# Mutations in a 72-Residue Minibinder for an Archaeal tRNA-Binding Domain-Containing Protein

The target is a tRNA-binding domain-containing protein from Archaea.

Target sequence: MHFENLNLRVGKINAVKDHSNADRLYVISVDLGKISRDLQIVSGIREFYTKEELLGKNIIVLVNLESAVFRGIESNGMLLAADFSGDISLLTANGSSQGDRVFIENMNLDSEEEKITFEDWKKIKLTTLNNKVKLDNLFLKTDNEEVITDKEVSDGCNIQ

Starting binder sequence: MNKYPEYLKKALEKLDDKVDKFGSFANINLFYFMIEKVIKSGDPEKMKKLIEELKKDPSGKELVEEVLKELQ

A model of the two together, with the target as the first chain:
Amino acid sequence: MHFENLNLRVGKINAVKDHSNADRLYVISVDLGKISRDLQIVSGIREFYTKEELLGKNIIVLVNLESAVFRGIESNGMLLAADFSGDISLLTANGSSQGDRVFIENMNLDSEEEKITFEDWKKIKLTTLNNKVKLDNLFLKTDNEEVITDKEVSDGCNIQ
Amino acid sequence: MNKYPEYLKKALEKLDDKVDKFGSFANINLFYFMIEKVIKSGDPEKMKKLIEELKKDPSGKELVEEVLKELQ
């Protein structure tokens, strides 16, 4: 399992709804450009962000994660956030376009990405440094910018 | 022989129902994925492993204890 197996993309949140059967979940619609105009994600960020804060926000989405059904609602990807001290900070790239690929230096961008499991995702350890996101000594970036946290976070926070 | 009883189905449904109360941001997706796999499999032997895996996390242990208490 290598970082290249993750299909990470910039997405823009189009809609946010409460999950009717889970108090801590939102159902989020994400615009990923050519990849999908309306990718549905179920996410446990409801305690941390209002719908107003989320609507129109650029986020980083793992798009090749195995699909799941959380309390009757299908989730077809996962947004990424830094986890620090009982709070979270969403990862973002505000100067990038929907569908833009997130990569590290020397990554093979031409490979097809098969679906991965949640266990596969957990093998990749991303951490924060100066509000940026790294794998070992390599920073996550788009063609336009480095991926950052949307809040100031301590160094060494895990990405979930 | 004892078939897969309704008790075990109820236990899985209660685990799924309570993830929202016991999961943290770091583990809520993991808990839902673990439980969903067992529900989809329909395999009673996997329920025992699910219980063991959940208990490795303090909030997963609380989740299991609450469900088992309610099923008495």

The structures and effects described here are plausible computed predictions from a structural model, and none has been verified by experiment.

## Helix 1 and the facing tyrosine, Y32

The first candidate combined D17Y/K21P, both on binder helix 1, and was predicted to destabilize the complex severely, so the starting design remained the current lead. In that lead, D17 formed a salt bridge with the target's loop residue R71, while K21 made only slight contact with the target's R24. The candidate gave no reliable pose, so its new contacts cannot be read. Proline tends to disrupt helices, which may have contributed, but the two mutations cannot be separated.

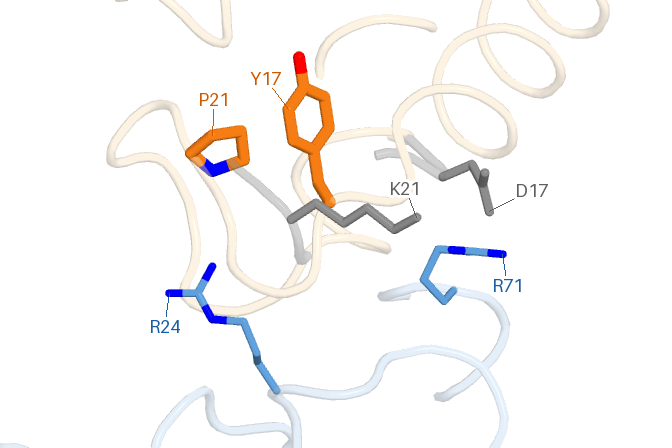
D17Y/K21P laid onto the earlier pose, with the old side chains in gray, the new ones in orange and target residues R24 and R71 in blue. Here and below, any dashes link polar atoms that lie close in one sampled model; the text counts only contacts that most of the models share.

The next candidate carried K21R/Y32F. Predicted binding was far weaker, and the lead was kept. Binder Y32, on helix 2, had packed against the target's L25, F70 and R71; K21 still had only its slight contact with R24. No dependable pose remained to show what replaced these contacts. Both changes are conservative: K21R keeps the positive charge, and Y32F removes only a hydroxyl. That lost polar group beside R71 may have mattered, though the pairing leaves this uncertain.

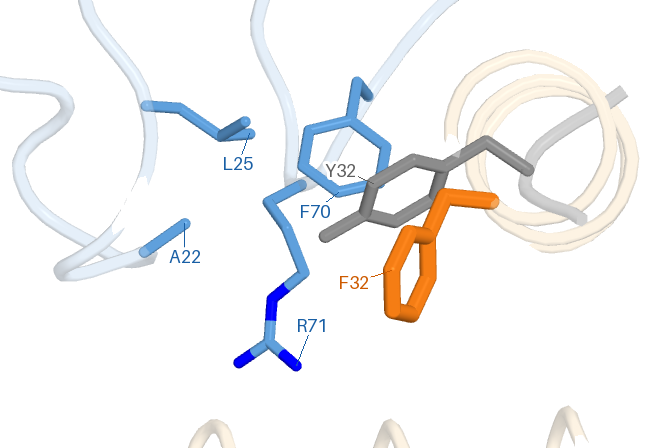
Y32F, shown with target residues A22, L25, F70 and R71.

## The middle of the interface: F25 and N29

F25R/K37N followed, and this pair was also expected to hurt binding badly; the lead did not change. F25 sits at the start of binder helix 2, where its ring packed against the target's I45, A81, I88 and Q160. K37, further along the helix, had no steady target contact. The model could not place the candidate with confidence. A likely reason is that arginine brought a positive charge into a mostly nonpolar patch, although K37N was present too.

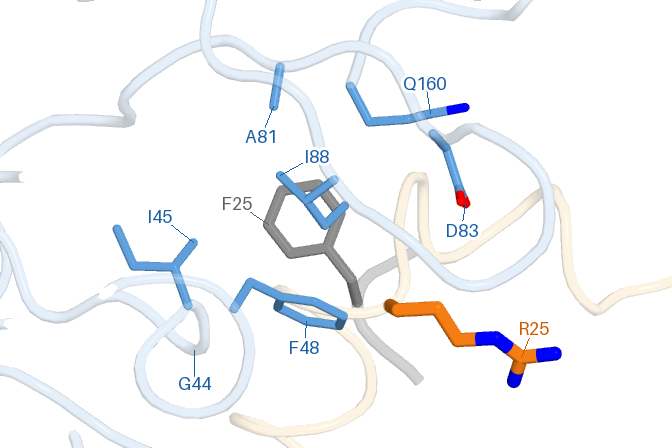
F25R, shown with target residues G44, I45, F48, A81, D83, I88 and Q160.

F25L tested the same position alone. It too was predicted to destabilize the complex by a large margin, and it was not carried forward. The phenylalanine it replaced had the same four target neighbors, I45, A81, I88 and Q160, and again no trustworthy pose was available for the new side chain. Leucine is nonpolar but smaller and not aromatic, so greasiness alone was probably not enough here.

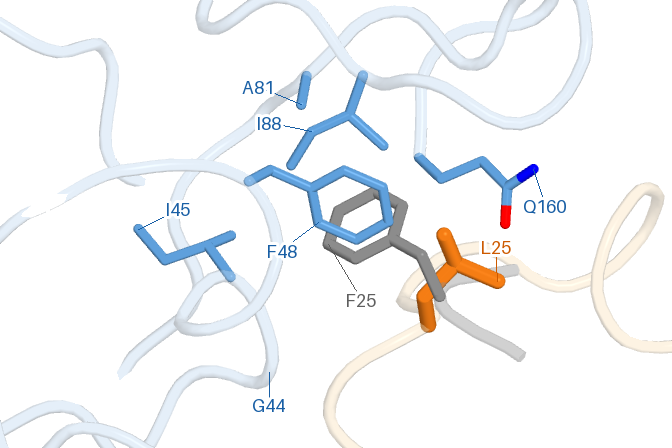
F25L, shown with target residues G44, I45, F48, A81, I88 and Q160.

N29R changed a helix 2 residue that faces the target's helix. Predicted binding became much weaker, leaving the lead in place. The original asparagine packed against the target's F118; the arginine's contacts could not be determined, because the predicted pose was unreliable. Arginine is longer and charged, and the space beside the F118 ring may not have suited it.

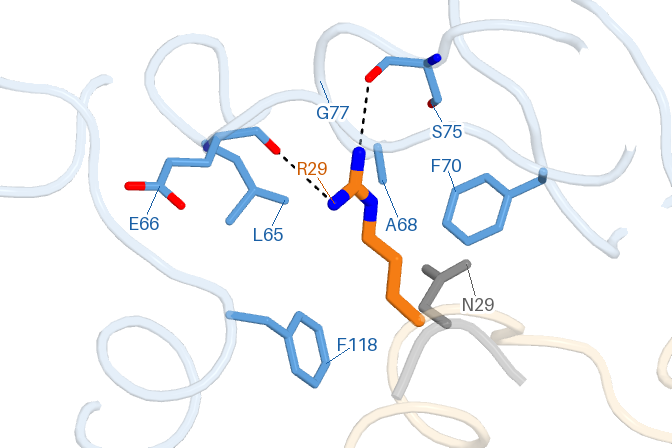
N29R, shown with target residues L65, E66, A68, F70, S75, G77 and F118.

## Around target residues R71 and V69

With D17W, the complex was predicted to be strongly destabilized, and the starting design was still the current lead. As before, D17 on binder helix 1 had offered a salt bridge to the target's R71. Tryptophan cannot make that charge pair, and no confident placement showed what it did instead. Its much greater bulk is a plausible cause of the trouble.

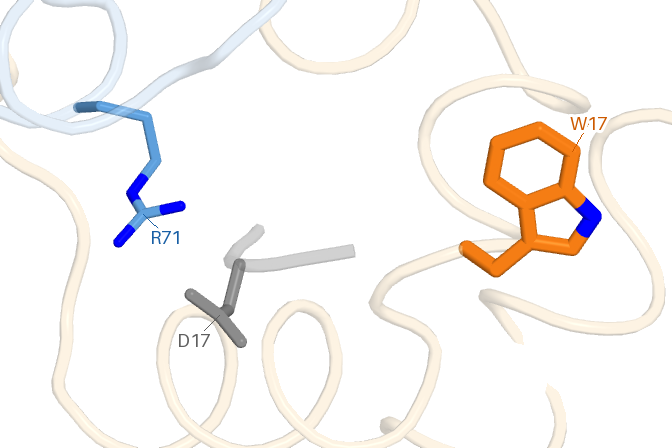
D17W laid onto the earlier pose, shown with target residue R71.

The E36D candidate was predicted to stabilize the complex, and it became the current lead. E36, on binder helix 2, had packed against V69 in a target strand. D36 kept that contact and added one with the neighboring A68, while binder K37 gained a salt bridge with the target's E119. The mutation preserves the negative charge but shortens the side chain, which may have allowed the fuller packing.

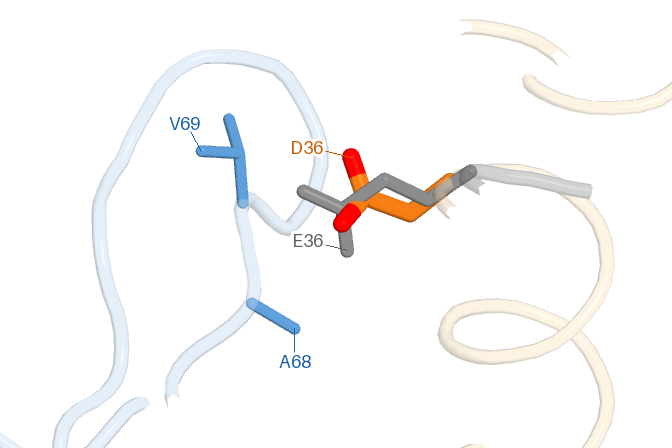
E36D, shown with target residues A68 and V69.

Y32R, made in this new lead, was expected to hurt severely and was set aside. The tyrosine had packed against the target's L25, F70 and R71, and the model offered no secure pose for its replacement. Arginine gives up the aromatic ring and places a positive charge near the target's own positive R71, a likely source of repulsion.

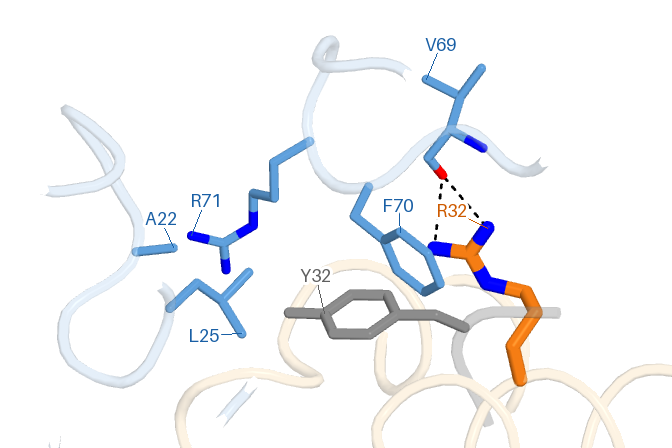
Y32R, shown with target residues A22, L25, V69, F70 and R71.

## The turn between helices 1 and 2

F22E, at the end of binder helix 1, was predicted to strengthen binding, so it joined E36D in the current lead. Neither F22 nor E22 did more than graze the target's R24. The larger changes were nearby: D17 lost its packing and salt bridge with R71, while D20 gained both. The backbone of V19 gained a hydrogen bond to R24, and the D20 side chain lost one to the backbone of the target's D23. The benefit may therefore have come from rearranged neighbors rather than from residue 22 itself.

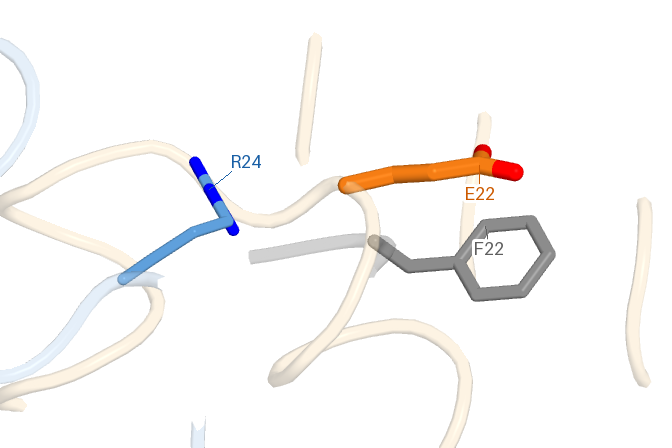
F22E, shown with target residue R24.

G23A altered the loop residue next door. The predicted effect was a large loss of stability, and the lead stood. G23 had made a backbone hydrogen bond to the target's R24; whether A23 could do so is unknown, since no reliable pose resulted. Glycine gives a backbone unusual freedom, and the added methyl group may have restricted this turn.

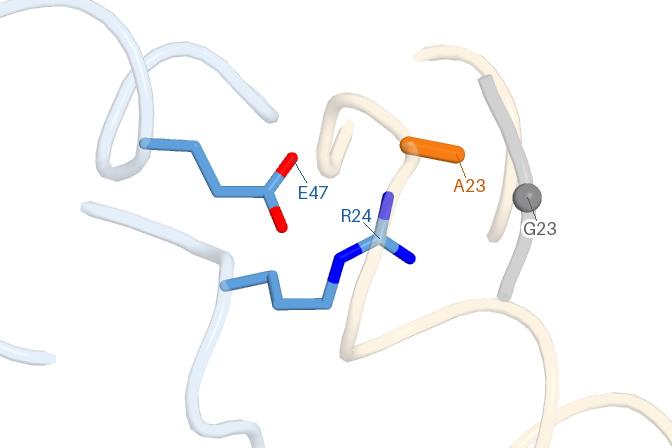
G23A laid onto the earlier pose, shown with target residues R24 and E47.

K21E reversed a charge on helix 1. Predicted binding was far weaker, so the mutation was dropped, although this time the contacts could be followed. K21 had only brushed the target's R24, whereas the backbone of E21 formed a hydrogen bond to it. D17 regained its salt bridge with R71, and the D20 side chain bonded to the backbone of D23. Against these gains, V19 lost its backbone bond to R24, and I28 lost its packing on the target's L25 and F70. Another negative charge in a region where D20 already lay close to the target's D23 was probably unfavorable.

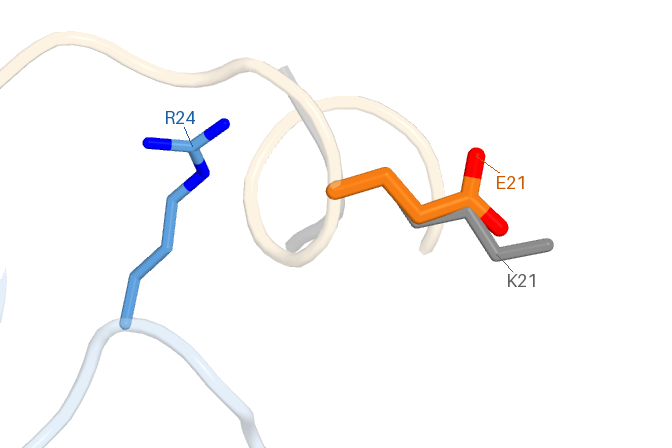
K21E, shown with target residue R24.

## D17 and I35

D17N/I35K paired a change on helix 1 with one on helix 2. The candidate was predicted to stabilize the complex and became the current lead, now carrying D17N, F22E, I35K and E36D. Residue 17 had only light contact with the target's R71 before and after, and residue 35 had no steady target contact in either form. Elsewhere, the backbone of D16 gained a hydrogen bond to R71, and the D20 side chain regained its bond to the backbone of D23, though with the two like charges close together. V19 lost its backbone bond to R24, L30 its packing on the target's K122, and K37 its salt bridge with E119. These mixed changes do not explain the improvement or show which mutation was responsible.

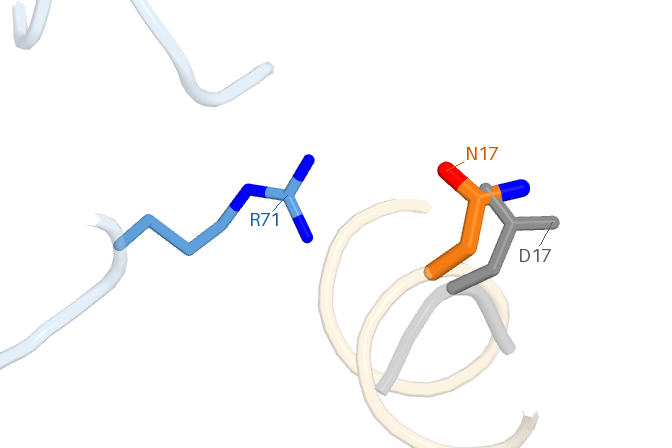
D17N, shown with target residue R71.

## The turn and helix 2 in the new lead

E22F restored the original phenylalanine at residue 22 in this new setting. No clear change in binding was predicted, and the lead was retained. E22 had barely met the target's R24; the backbone of F22 formed a hydrogen bond to it. V19 gained packing on A22, L25 and R71 of the target, but D20 lost its packing and salt bridge with R71, and K21 lost a salt bridge with D23. Added nonpolar contact may have offset the lost charge pairs.

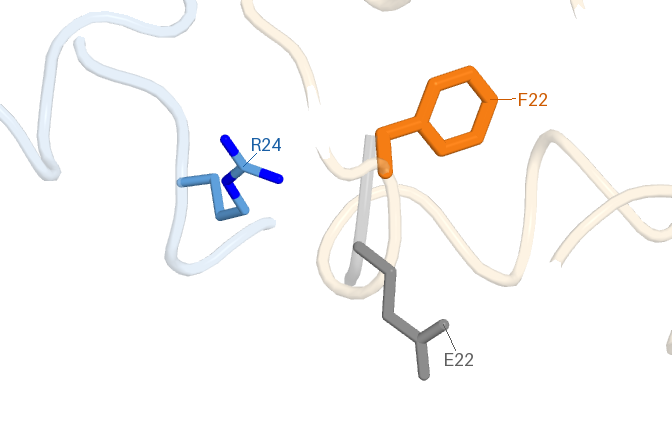
E22F, shown with target residue R24.

L30Q, on binder helix 2, was predicted to be neither clearly better nor clearly worse, and the lead carried on unchanged. L30 had packed against the target's F118. Q30 kept that contact and added a hydrogen bond to K122. The new polar contact may have balanced the loss of a more hydrophobic side chain.

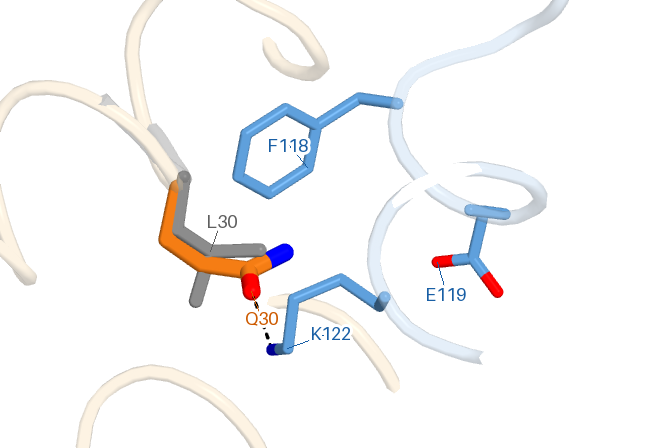
L30Q, shown with target residues F118, E119 and K122.

K21M removed the positive charge at residue 21, with about the same predicted binding as the lead, which was not replaced. K21 had formed a salt bridge with the target's D23 and a backbone hydrogen bond to R24; M21 only skimmed both residues. The exposed charge pair may have contributed little overall.

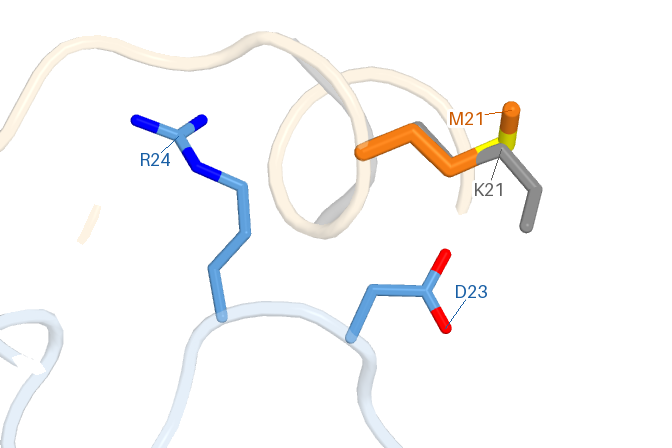
K21M, shown with target residues D23 and R24.

E22N/G23A was likewise expected neither to help nor to hurt noticeably, and the lead held. N22 touched the target's R24 as lightly as E22 had, and A23 preserved the backbone hydrogen bond made by G23. D20 lost packing on R71, and K49 on binder helix 3 lost a salt bridge with E119. The preserved backbone bond may help explain why alanine was tolerated, though E22N accompanied it.

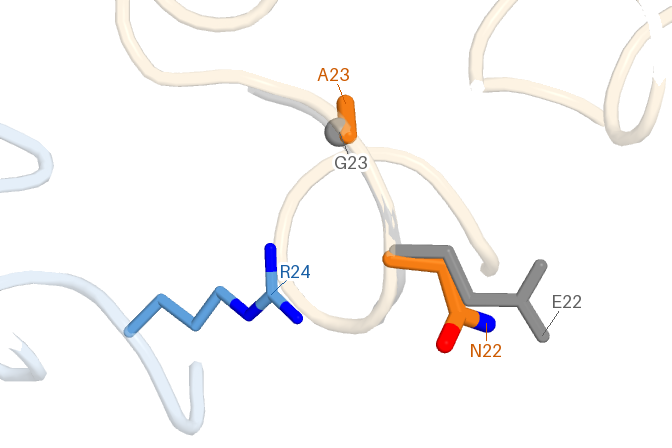
E22N/G23A, shown with target residue R24.

I28M brought little predicted change, and the lead again stayed in place. I28, on helix 2, had packed on the target's L25, G44 and F70; M28 kept the first two and exchanged F70 for R24. V19 gained a backbone hydrogen bond to R24, while the D20 side chain lost its bond to the backbone of D23, along with the nearby clash of like charges. Both residues are nonpolar, which probably made the exchange easy to accommodate.

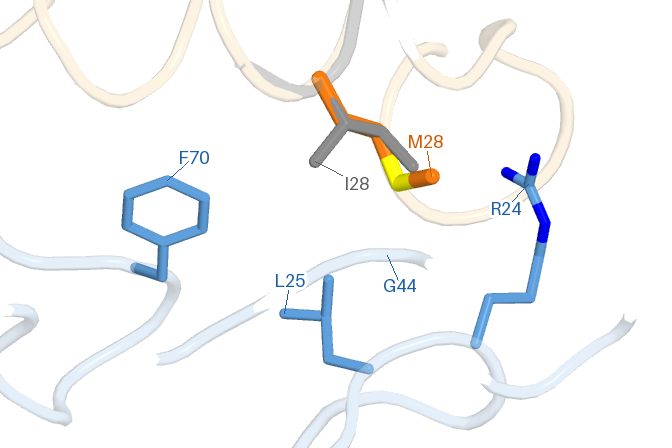
I28M, shown with target residues R24, L25, G44 and F70.

F25D was predicted to destabilize the complex, plainly though not drastically, and was not adopted. F25 had packed against the target's G44, I45, A81, I88 and Q160, whereas D25 made only faint contact with S43, G44, I45, I88 and Q160. Y32 gained a hydrogen bond to R71, F33 packed on E66, and K37 regained its salt bridge with E119. Backbone hydrogen bonds from D16 to R71 and from K21 to R24 disappeared, as did I28's packing on G44. A small, charged side chain was probably a poor substitute for an aromatic ring in this patch.

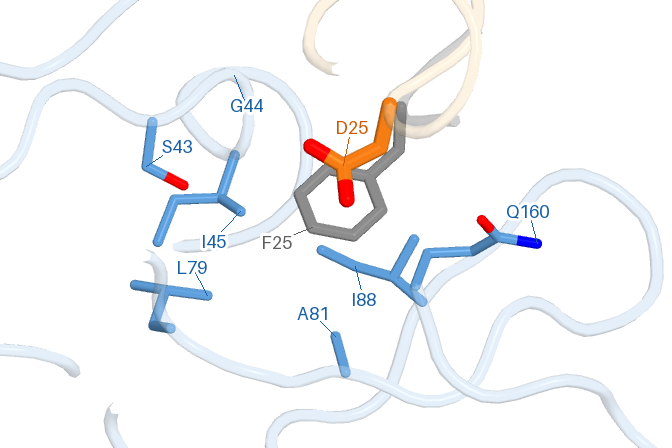
F25D, shown with target residues S43, G44, I45, L79, A81, I88 and Q160.

## The best predicted design

The best design overall was the lead carrying D17N/F22E/I35K/E36D, whose predicted binding was far stronger than that of the starting design.

Best binder sequence: MNKYPEYLKKALEKLDNKVDKEGSFANINLFYFMKDKVIKSGDPEKMKKLIEELKKDPSGKELVEEVLKELQ

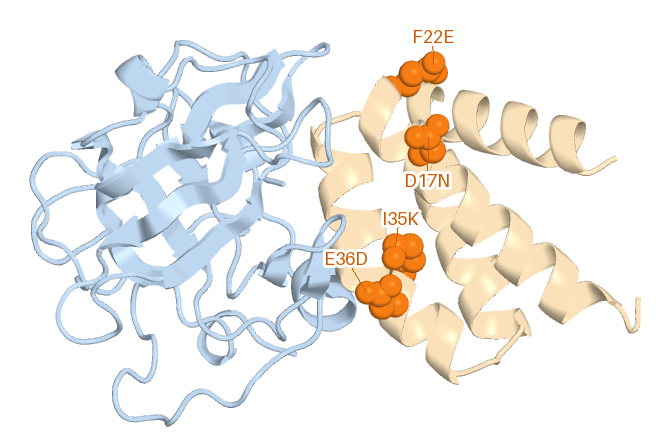
The whole complex, with the target in pale blue, the binder in pale orange and the side chains that differ from the start as orange spheres.

## What this target favors in a binder

The predictions most consistently favor phenylalanine at binder position 25, against the target's I45, A81, I88 and Q160: arginine, leucine and aspartate were all predicted to be worse, though arginine came with a second mutation. They also favor tyrosine at 32, beside F70 and R71. Arginine failed there alone, while the evidence against phenylalanine is clouded by K21R.

Near F118, the predictions favor keeping N29 rather than a long, charged arginine, while position 30 accepted either leucine or glutamine. Position 28 accepted isoleucine or methionine. F33 packs on L65, A68, F70, M78 and F118, but was never varied, so its importance is only suggested by its contacts.

Facing R71, acidic residues at 16 and 20 provide salt bridges in the best design. Bulky aromatics are best avoided at 17; asparagine was acceptable there, at least alongside I35K. At 21, lysine and methionine were comparable, but glutamate, near the acidic D23, was not. Glycine is the safer choice at 23, since alanine was tolerated only with E22N and in a later lead. Position 22 depends on context: glutamate helped at first, yet phenylalanine later did about as well. At 36, the shorter aspartate was favored over glutamate beside A68 and V69.